# Fitting an antibody to a Streptomyces zinc finger protein

The surface this antibody covers combines loops bearing a tryptophan and several arginines, a partly hydrophobic helix, and a proline-leucine-threonine stretch. It belongs to a zinc finger domain-containing protein from Streptomyces.

Target sequence: MTSRAQLRLPQIEMRCSWCQASPGDPCTNQRGNRARRTDTHTARRDLWVIATTACPDCQAPAGTGCSAANGLPLTGVHPQREKSAADEHARAVEESSRNVQGRAERPR

Starting antibody Fv: VH: EVKLVESGGDLVKPGGSLKLSCAASGFTFSDYYMSWVRQTPDKRLEWVATIEDDGDDTYYPDSVKGRFTISRDNAKNTLYLQMSSLKSEDTAMYYCAREDPHTLYGLDYWGQGTTVTVSS VL: DIELTQSPSSLTVTAGEKVTMSCKSSQSLVDSKVKISFLTWYQQKPGQPPKLLIYWASYRYSGVPDRFTGSGSGRDFTLTISSVQAEDLAVYYCQNLYDTPRTFGAGTKLELK

Predicted starting complex, target first:
């Protein structure tokens, strides 16, 4: 039932500061002998959100961290920014799946 | 109010063992990564260990790996550091500190520390 | 391991003076995708634990006075106090958050005349 696209963690595009996982590789424990298959270190996700989308709440552009209403840095990212990044990823996954499905169904 | 209170520091002989505790209050302990950082007599700071919010993964520098074990009990809001095979270079003030796992800001609250002295 | 070199090791200044201190990293602390330098500054007053002062090289933590300014990127970082106050007497440490081990600099001690 689970598609390959649903098992991917888009924040894997980012490097991880905790385990030094390269872009494309799963997070691991410190030894590197146990891969994390269902999640990543949480900061890796937040950095992926920052890289992926602008914030609808504080208008920070992609690549810039969120600011609170008083102009000071926010802890983490605004919830709507995280949702926007997740929605962009979900749509990209859906478009990729539709394209693959369309090719497989094409008669010759 | 966030509070972190370390205890268990003592004078021990080389090769000995000691277990430090850190009692946490004023925040949701299970939402945070927790760390031990030590300050040696020359005032240098050295990161010693970090444990993830659910306790699944731990991180150590080579200087203590295999000798120290960080652990946590989220039901008791308590962080631990089990130290073994202690050496004179482990003499330090040991701080308990927390880190928001979302941010990579660093250690945003520190306890007052507990002193470990390793001397023959 | 990433080494952080802080200079000078100590400063003696008069209240009201501008103070600048340096932290240099053995390798870049910048993530190329997000362009954030993962360098944190702490302040440790006598008899107290360290307190988080600046994160991501230039962002003041909550409650930190605006006379404290962090700057720099990549490998070269600066902490500036625009007008030193008596309560700023402390040792200042930088820390690498780019990789583990999460190494600290040796500190810069600020003293007042």

Numbering is sequential along each chain. Binder residues are marked heavy or light, and all others are the target's. Every structure and outcome here comes from prediction rather than measurement.

## Heavy Tyr33Phe/light Val34Ile

Judge the heavy Tyr33Phe/light Val34Ile variant: does predicted binding drop? Yes, it drops, and the starting design remains the current lead.

Without its hydroxyl, heavy Phe33 still rests against Trp18. The larger light Ile34 keeps Leu47 and Ala51 but trades Ile50 for Met14. Elsewhere, heavy Asp57 loses its salt bridge to Arg36, which may contribute.

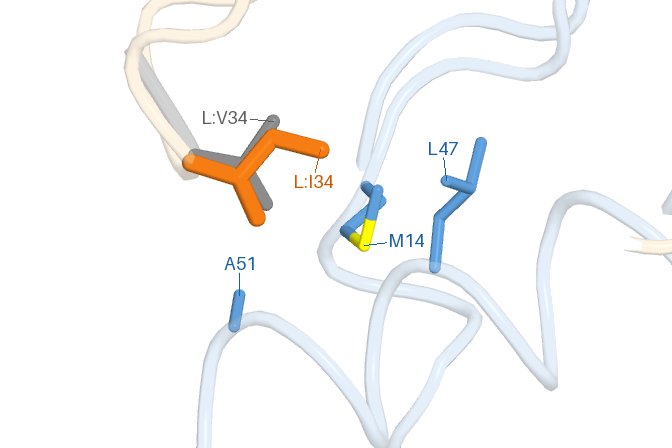
Light Val34Ile, with the old side chain in gray overlaid on the new pose, the new one in orange, and target Met14, Leu47 and Ala51 in blue. These views use one predicted model apiece and draw its polar contacts as dashes; a bond that most other predictions lack is treated as absent in the text.

## Heavy Glu52Asp/His102Gln

How does heavy Glu52Asp/His102Gln look for binding? Very poor: predicted binding deteriorates sharply.

Heavy Glu52 in CDR-H2 pairs with Arg36 and hydrogen-bonds to His41, while heavy His102 in CDR-H3 lies against Thr42 and Gly76. A shorter acid might not reach its partners, but the variant cannot be placed reliably, so this remains conjecture.

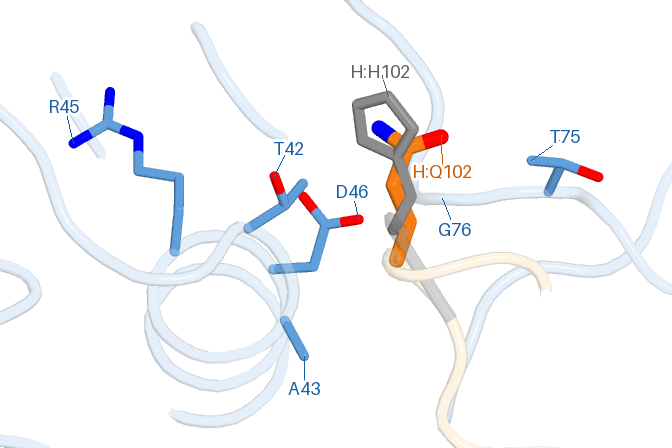
Heavy His102Gln with target Thr42, Asp46 and Gly76.

## Heavy Tyr33Leu/Tyr105Ser

Is the antibody expected to bind better with heavy Tyr33Leu/Tyr105Ser? No, worse.

Heavy Leu33 maintains the contact with Trp18. In CDR-H3, heavy Tyr105 hydrogen-bonds to the Leu74 backbone, whereas serine finds no lasting partner, probably because its hydroxyl sits on too short a side chain.

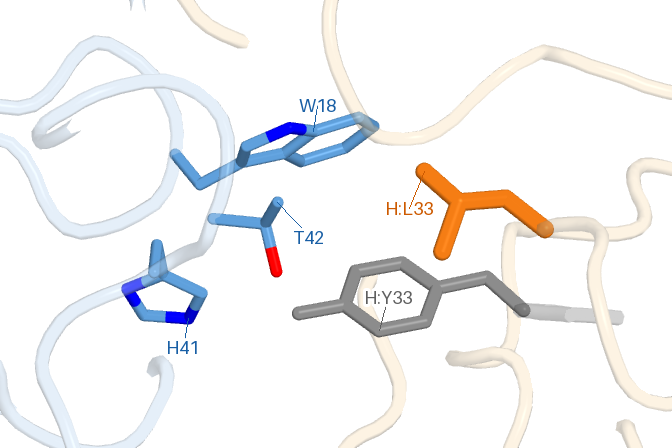
Heavy Tyr33Leu with target Trp18, His41 and Thr42.

## Heavy Tyr105Trp/light Lys33Met

Consider heavy Tyr105Trp/light Lys33Met: does modelled binding fall? No, it climbs, and both mutations enter the current lead.

Heavy Trp105 exchanges the backbone hydrogen bond for packing across Pro73, Leu74 and Thr75, a surface that plausibly suits a broad ring. Light Met33 in CDR-L1 stays against the nonpolar Met14 while shedding lysine's charge. Either change could be responsible.

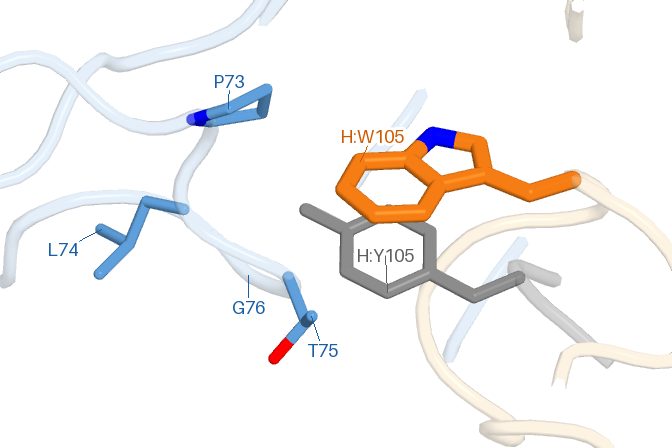
Heavy Tyr105Trp with target Pro73, Leu74, Thr75 and Gly76.

## Light Asp99Asn

How does light Asp99Asn look? Promising: predicted binding improves, and the mutation is kept.

This CDR-L3 aspartate forms a salt bridge with Arg15 in the starting design, but only grazes Arg15 and Gln20 going into this trial. The neutral asparagine does likewise, and heavy His102 loses its packing against Asp46. The contacts do not explain the gain.

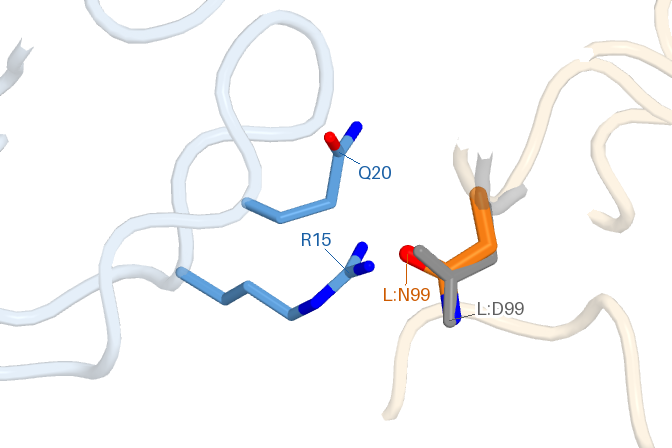
Light Asp99Asn with target Arg15 and Gln20.

## Heavy Leu104Tyr/light Arg102Ile

Does the antibody bind better with heavy Leu104Tyr/light Arg102Ile? No, the prediction is far worse.

In the current lead, heavy Leu104 nestles among Ser17, Trp18 and Ala43, and light Arg102 also leans on Trp18. Tyrosine may crowd this spot, or isoleucine may lack reach. No trustworthy model of the complex emerges to settle it.

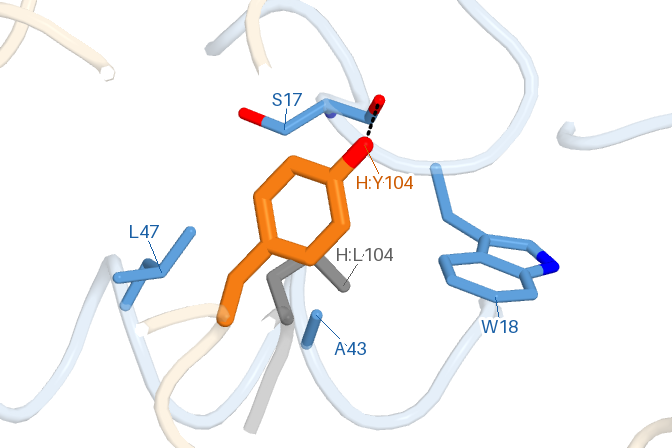
Heavy Leu104Tyr with target Ser17, Trp18, Ala43 and Leu47.

## Heavy Tyr59His

Judge heavy Tyr59His: does computed binding drop? No, it holds about steady, and the current lead keeps tyrosine.

The smaller ring preserves packing against Gln30 but gives up both packing and a hydrogen bond with Trp18. Heavy Glu52 now lies against Trp18, perhaps compensating.

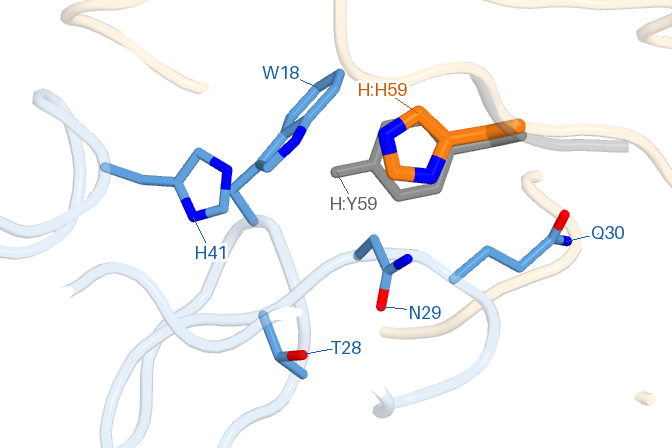
Heavy Tyr59His with target Trp18, Gln30 and His41.

## Heavy Asp108Glu/light Asp31Glu

What are the prospects for heavy Asp108Glu/light Asp31Glu? Poor: predicted binding weakens, and the pair is set aside.

Neither acid at heavy 108 holds a target contact. Light Asp31 only skims Met14, Arg15 and Ser17, while the longer glutamate presses against Met14 and forms a salt bridge with Arg15. Light Val34 loses Met14, but the contacts offer no clear explanation. A new salt bridge does not guarantee a better design.

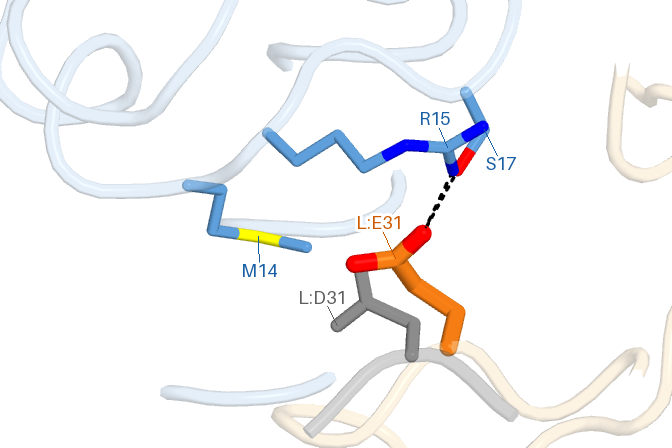
Light Asp31Glu with target Met14, Arg15 and Ser17.

## Heavy Asp108Glu/light Phe38Leu

Is binding predicted to be better with heavy Asp108Glu/light Phe38Leu? Yes, better, and both are carried forward.

Heavy Glu108 again has no steady partner. Light Phe38 sits against Ser17 and Leu47, whereas leucine merely brushes Ser17. Elsewhere, heavy Asp57 regains Arg36, heavy Tyr59 regains His41 and heavy His102 regains Asp46, although some Trp18 contacts go. The smaller side chain may let the interface resettle, but neither mutation is tested alone.

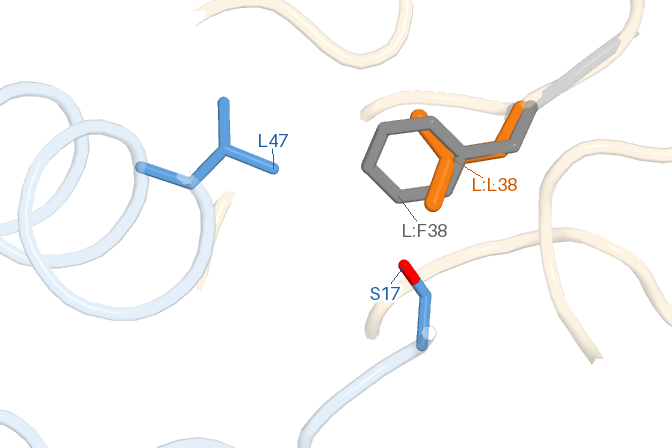
Light Phe38Leu with target Ser17 and Leu47.

## Heavy Asp100Trp/light Asp31Asn

Weigh up heavy Asp100Trp/light Asp31Asn: does modelled binding fall? Yes, steeply.

Heavy Trp100 still touches Thr75 but lacks aspartate's hydrogen bond to it. Light Asn31 keeps the Met14 contact, while light Arg102 loses its hydrogen bonds to Ser17. The missing bonds may matter, as may removing acids near an arginine-rich target.

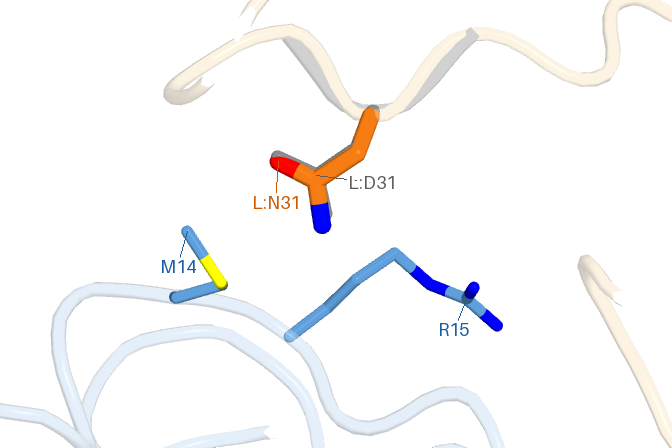
Light Asp31Asn with target Met14 and Arg15.

## Light Arg102Val

How does light Arg102Val look for binding? Very poor, with a large predicted loss.

This CDR-L3 arginine hydrogen-bonds to the side chain and backbone of Ser17 and lies against Trp18. Valine, short and nonpolar, makes no stable contact. As the only mutation, it accounts for the loss, suggesting that this position needs length and hydrogen-bond donors.

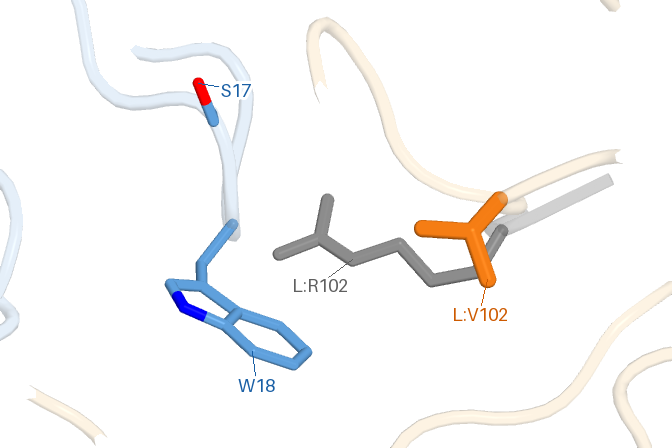
Light Arg102Val with target Ser17 and Trp18.

## Heavy Tyr59Gln/Glu99Tyr

Should we expect better binding from heavy Tyr59Gln/Glu99Tyr? No, the computed result is much worse.

Heavy Gln59 stays on Trp18 and bonds to its backbone, but loses tyrosine's contacts with Gln30 and His41. Heavy Tyr99 touches Trp18 as glutamate does, with more bulk and no charge. Heavy Asp57 also parts from Arg36. Since histidine is tolerated at heavy 59, losing tyrosine there seems an insufficient explanation.

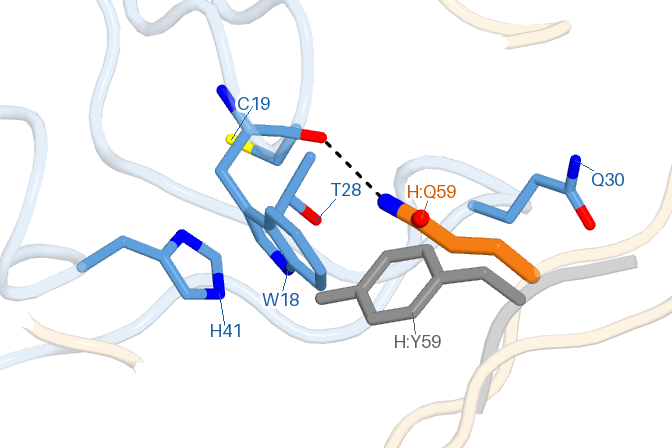
Heavy Tyr59Gln with target Trp18, Gln30 and His41.

## Heavy Glu52Asn

Judge heavy Glu52Asn: does predicted binding decline? Yes, it declines.

Glutamate's salt bridge to Arg36 and hydrogen bond to His41 give way to a glancing contact with Arg36, though heavy Asp57 picks up His41. Asparagine is both neutral and shorter, so charge and reach may each count, consistent with the earlier variant carrying aspartate here.

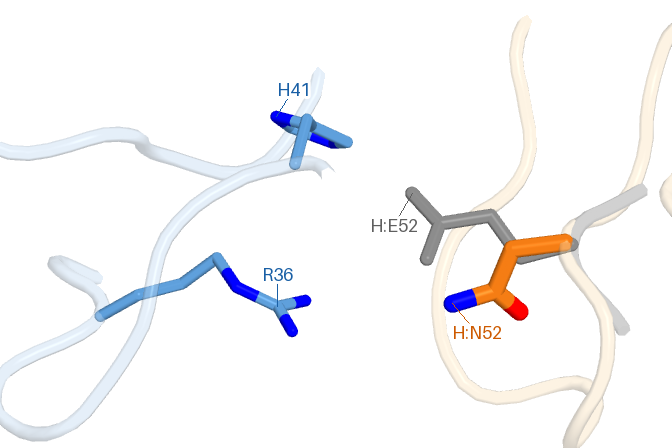
Heavy Glu52Asn with target Arg36 and His41.

## Heavy Thr50Ser/light Tyr55Leu

What is the outlook for heavy Thr50Ser/light Tyr55Leu? Poor: modelled binding deteriorates.

Heavy Ser50 keeps the Trp18 contact despite losing a methyl group, and light Leu55, in the framework, settles against Pro73, which tyrosine hardly reaches. The cost may be indirect, as heavy Tyr59 loses its bond to His41, and heavy Glu99 and heavy His102 lose packing against Trp18 and Asp46, respectively.

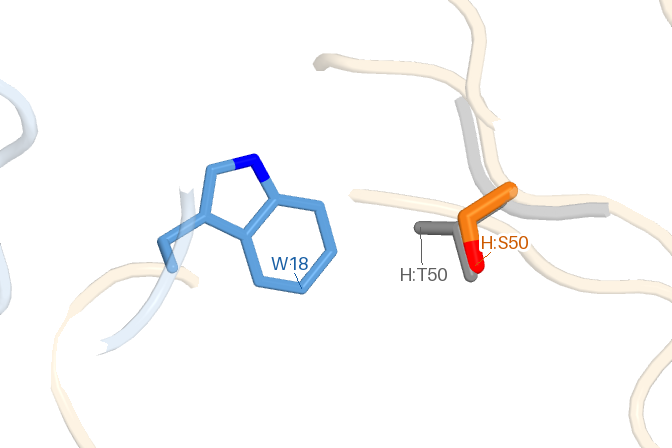
Heavy Thr50Ser with target Trp18.

## Heavy Asp57Thr/light Thr100Ala

Does the antibody bind better with heavy Asp57Thr/light Thr100Ala? No, it is predicted to bind far worse.

Heavy Asp57 forms salt bridges with Arg34 and Arg36, whereas neutral threonine only grazes Asn29 and Gln30. Light Ala100 replaces threonine's hydrogen bond to the Trp18 backbone with a backbone bond to Gln20. Lost charge pairing is a likely cause, though the mutations are not separated.

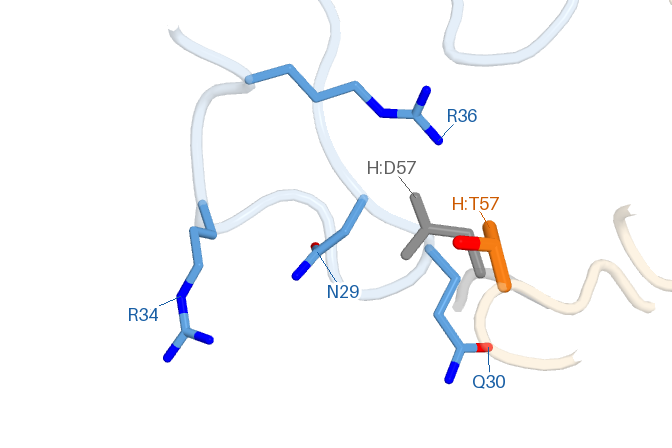
Heavy Asp57Thr with target Asn29, Gln30, Arg34 and Arg36.

## The resulting design and what the target wants

Best design overall: VH: EVKLVESGGDLVKPGGSLKLSCAASGFTFSDYYMSWVRQTPDKRLEWVATIEDDGDDTYYPDSVKGRFTISRDNAKNTLYLQMSSLKSEDTAMYYCAREDPHTLWGLEYWGQGTTVTVSS VL: DIELTQSPSSLTVTAGEKVTMSCKSSQSLVDSMVKISLLTWYQQKPGQPPKLLIYWASYRYSGVPDRFTGSGSGRDFTLTISSVQAEDLAVYYCQNLYNTPRTFGAGTKLELK

It carries heavy Tyr105Trp/Asp108Glu and light Lys33Met/Phe38Leu/Asp99Asn. Its interface is confidently modelled, and its predicted binding is far better than the starting design's.

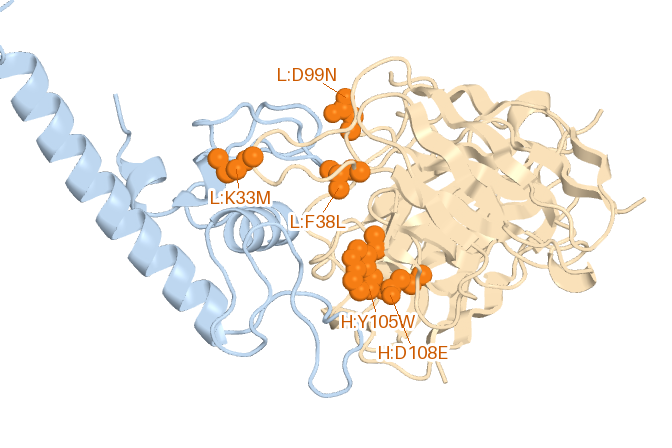
The final complex, with the target in pale blue, the binder in pale orange and the mutated side chains as orange spheres.

The predictions favor acids facing the target's Arg34 and Arg36, with glutamate at heavy 52 and aspartate at heavy 57, and an arginine at light 102 reaching Ser17 and Trp18. Heavy Tyr33, Thr50, Tyr59 and Glu99 also surround that tryptophan, with histidine tolerated at heavy 59. Asparagine is preferred to aspartate at light 99.

On the weaker evidence of paired mutations, they also favor a broad aromatic at heavy 105 over Pro73 to Thr75, aspartate at heavy 100, leucine at heavy 104 and light 38, and methionine at light 33 beside Met14. They argue against shortening or neutralizing the acids at heavy 52 and 57, putting a branched nonpolar residue at light 102, or introducing large rings at heavy 99, 100 or 104.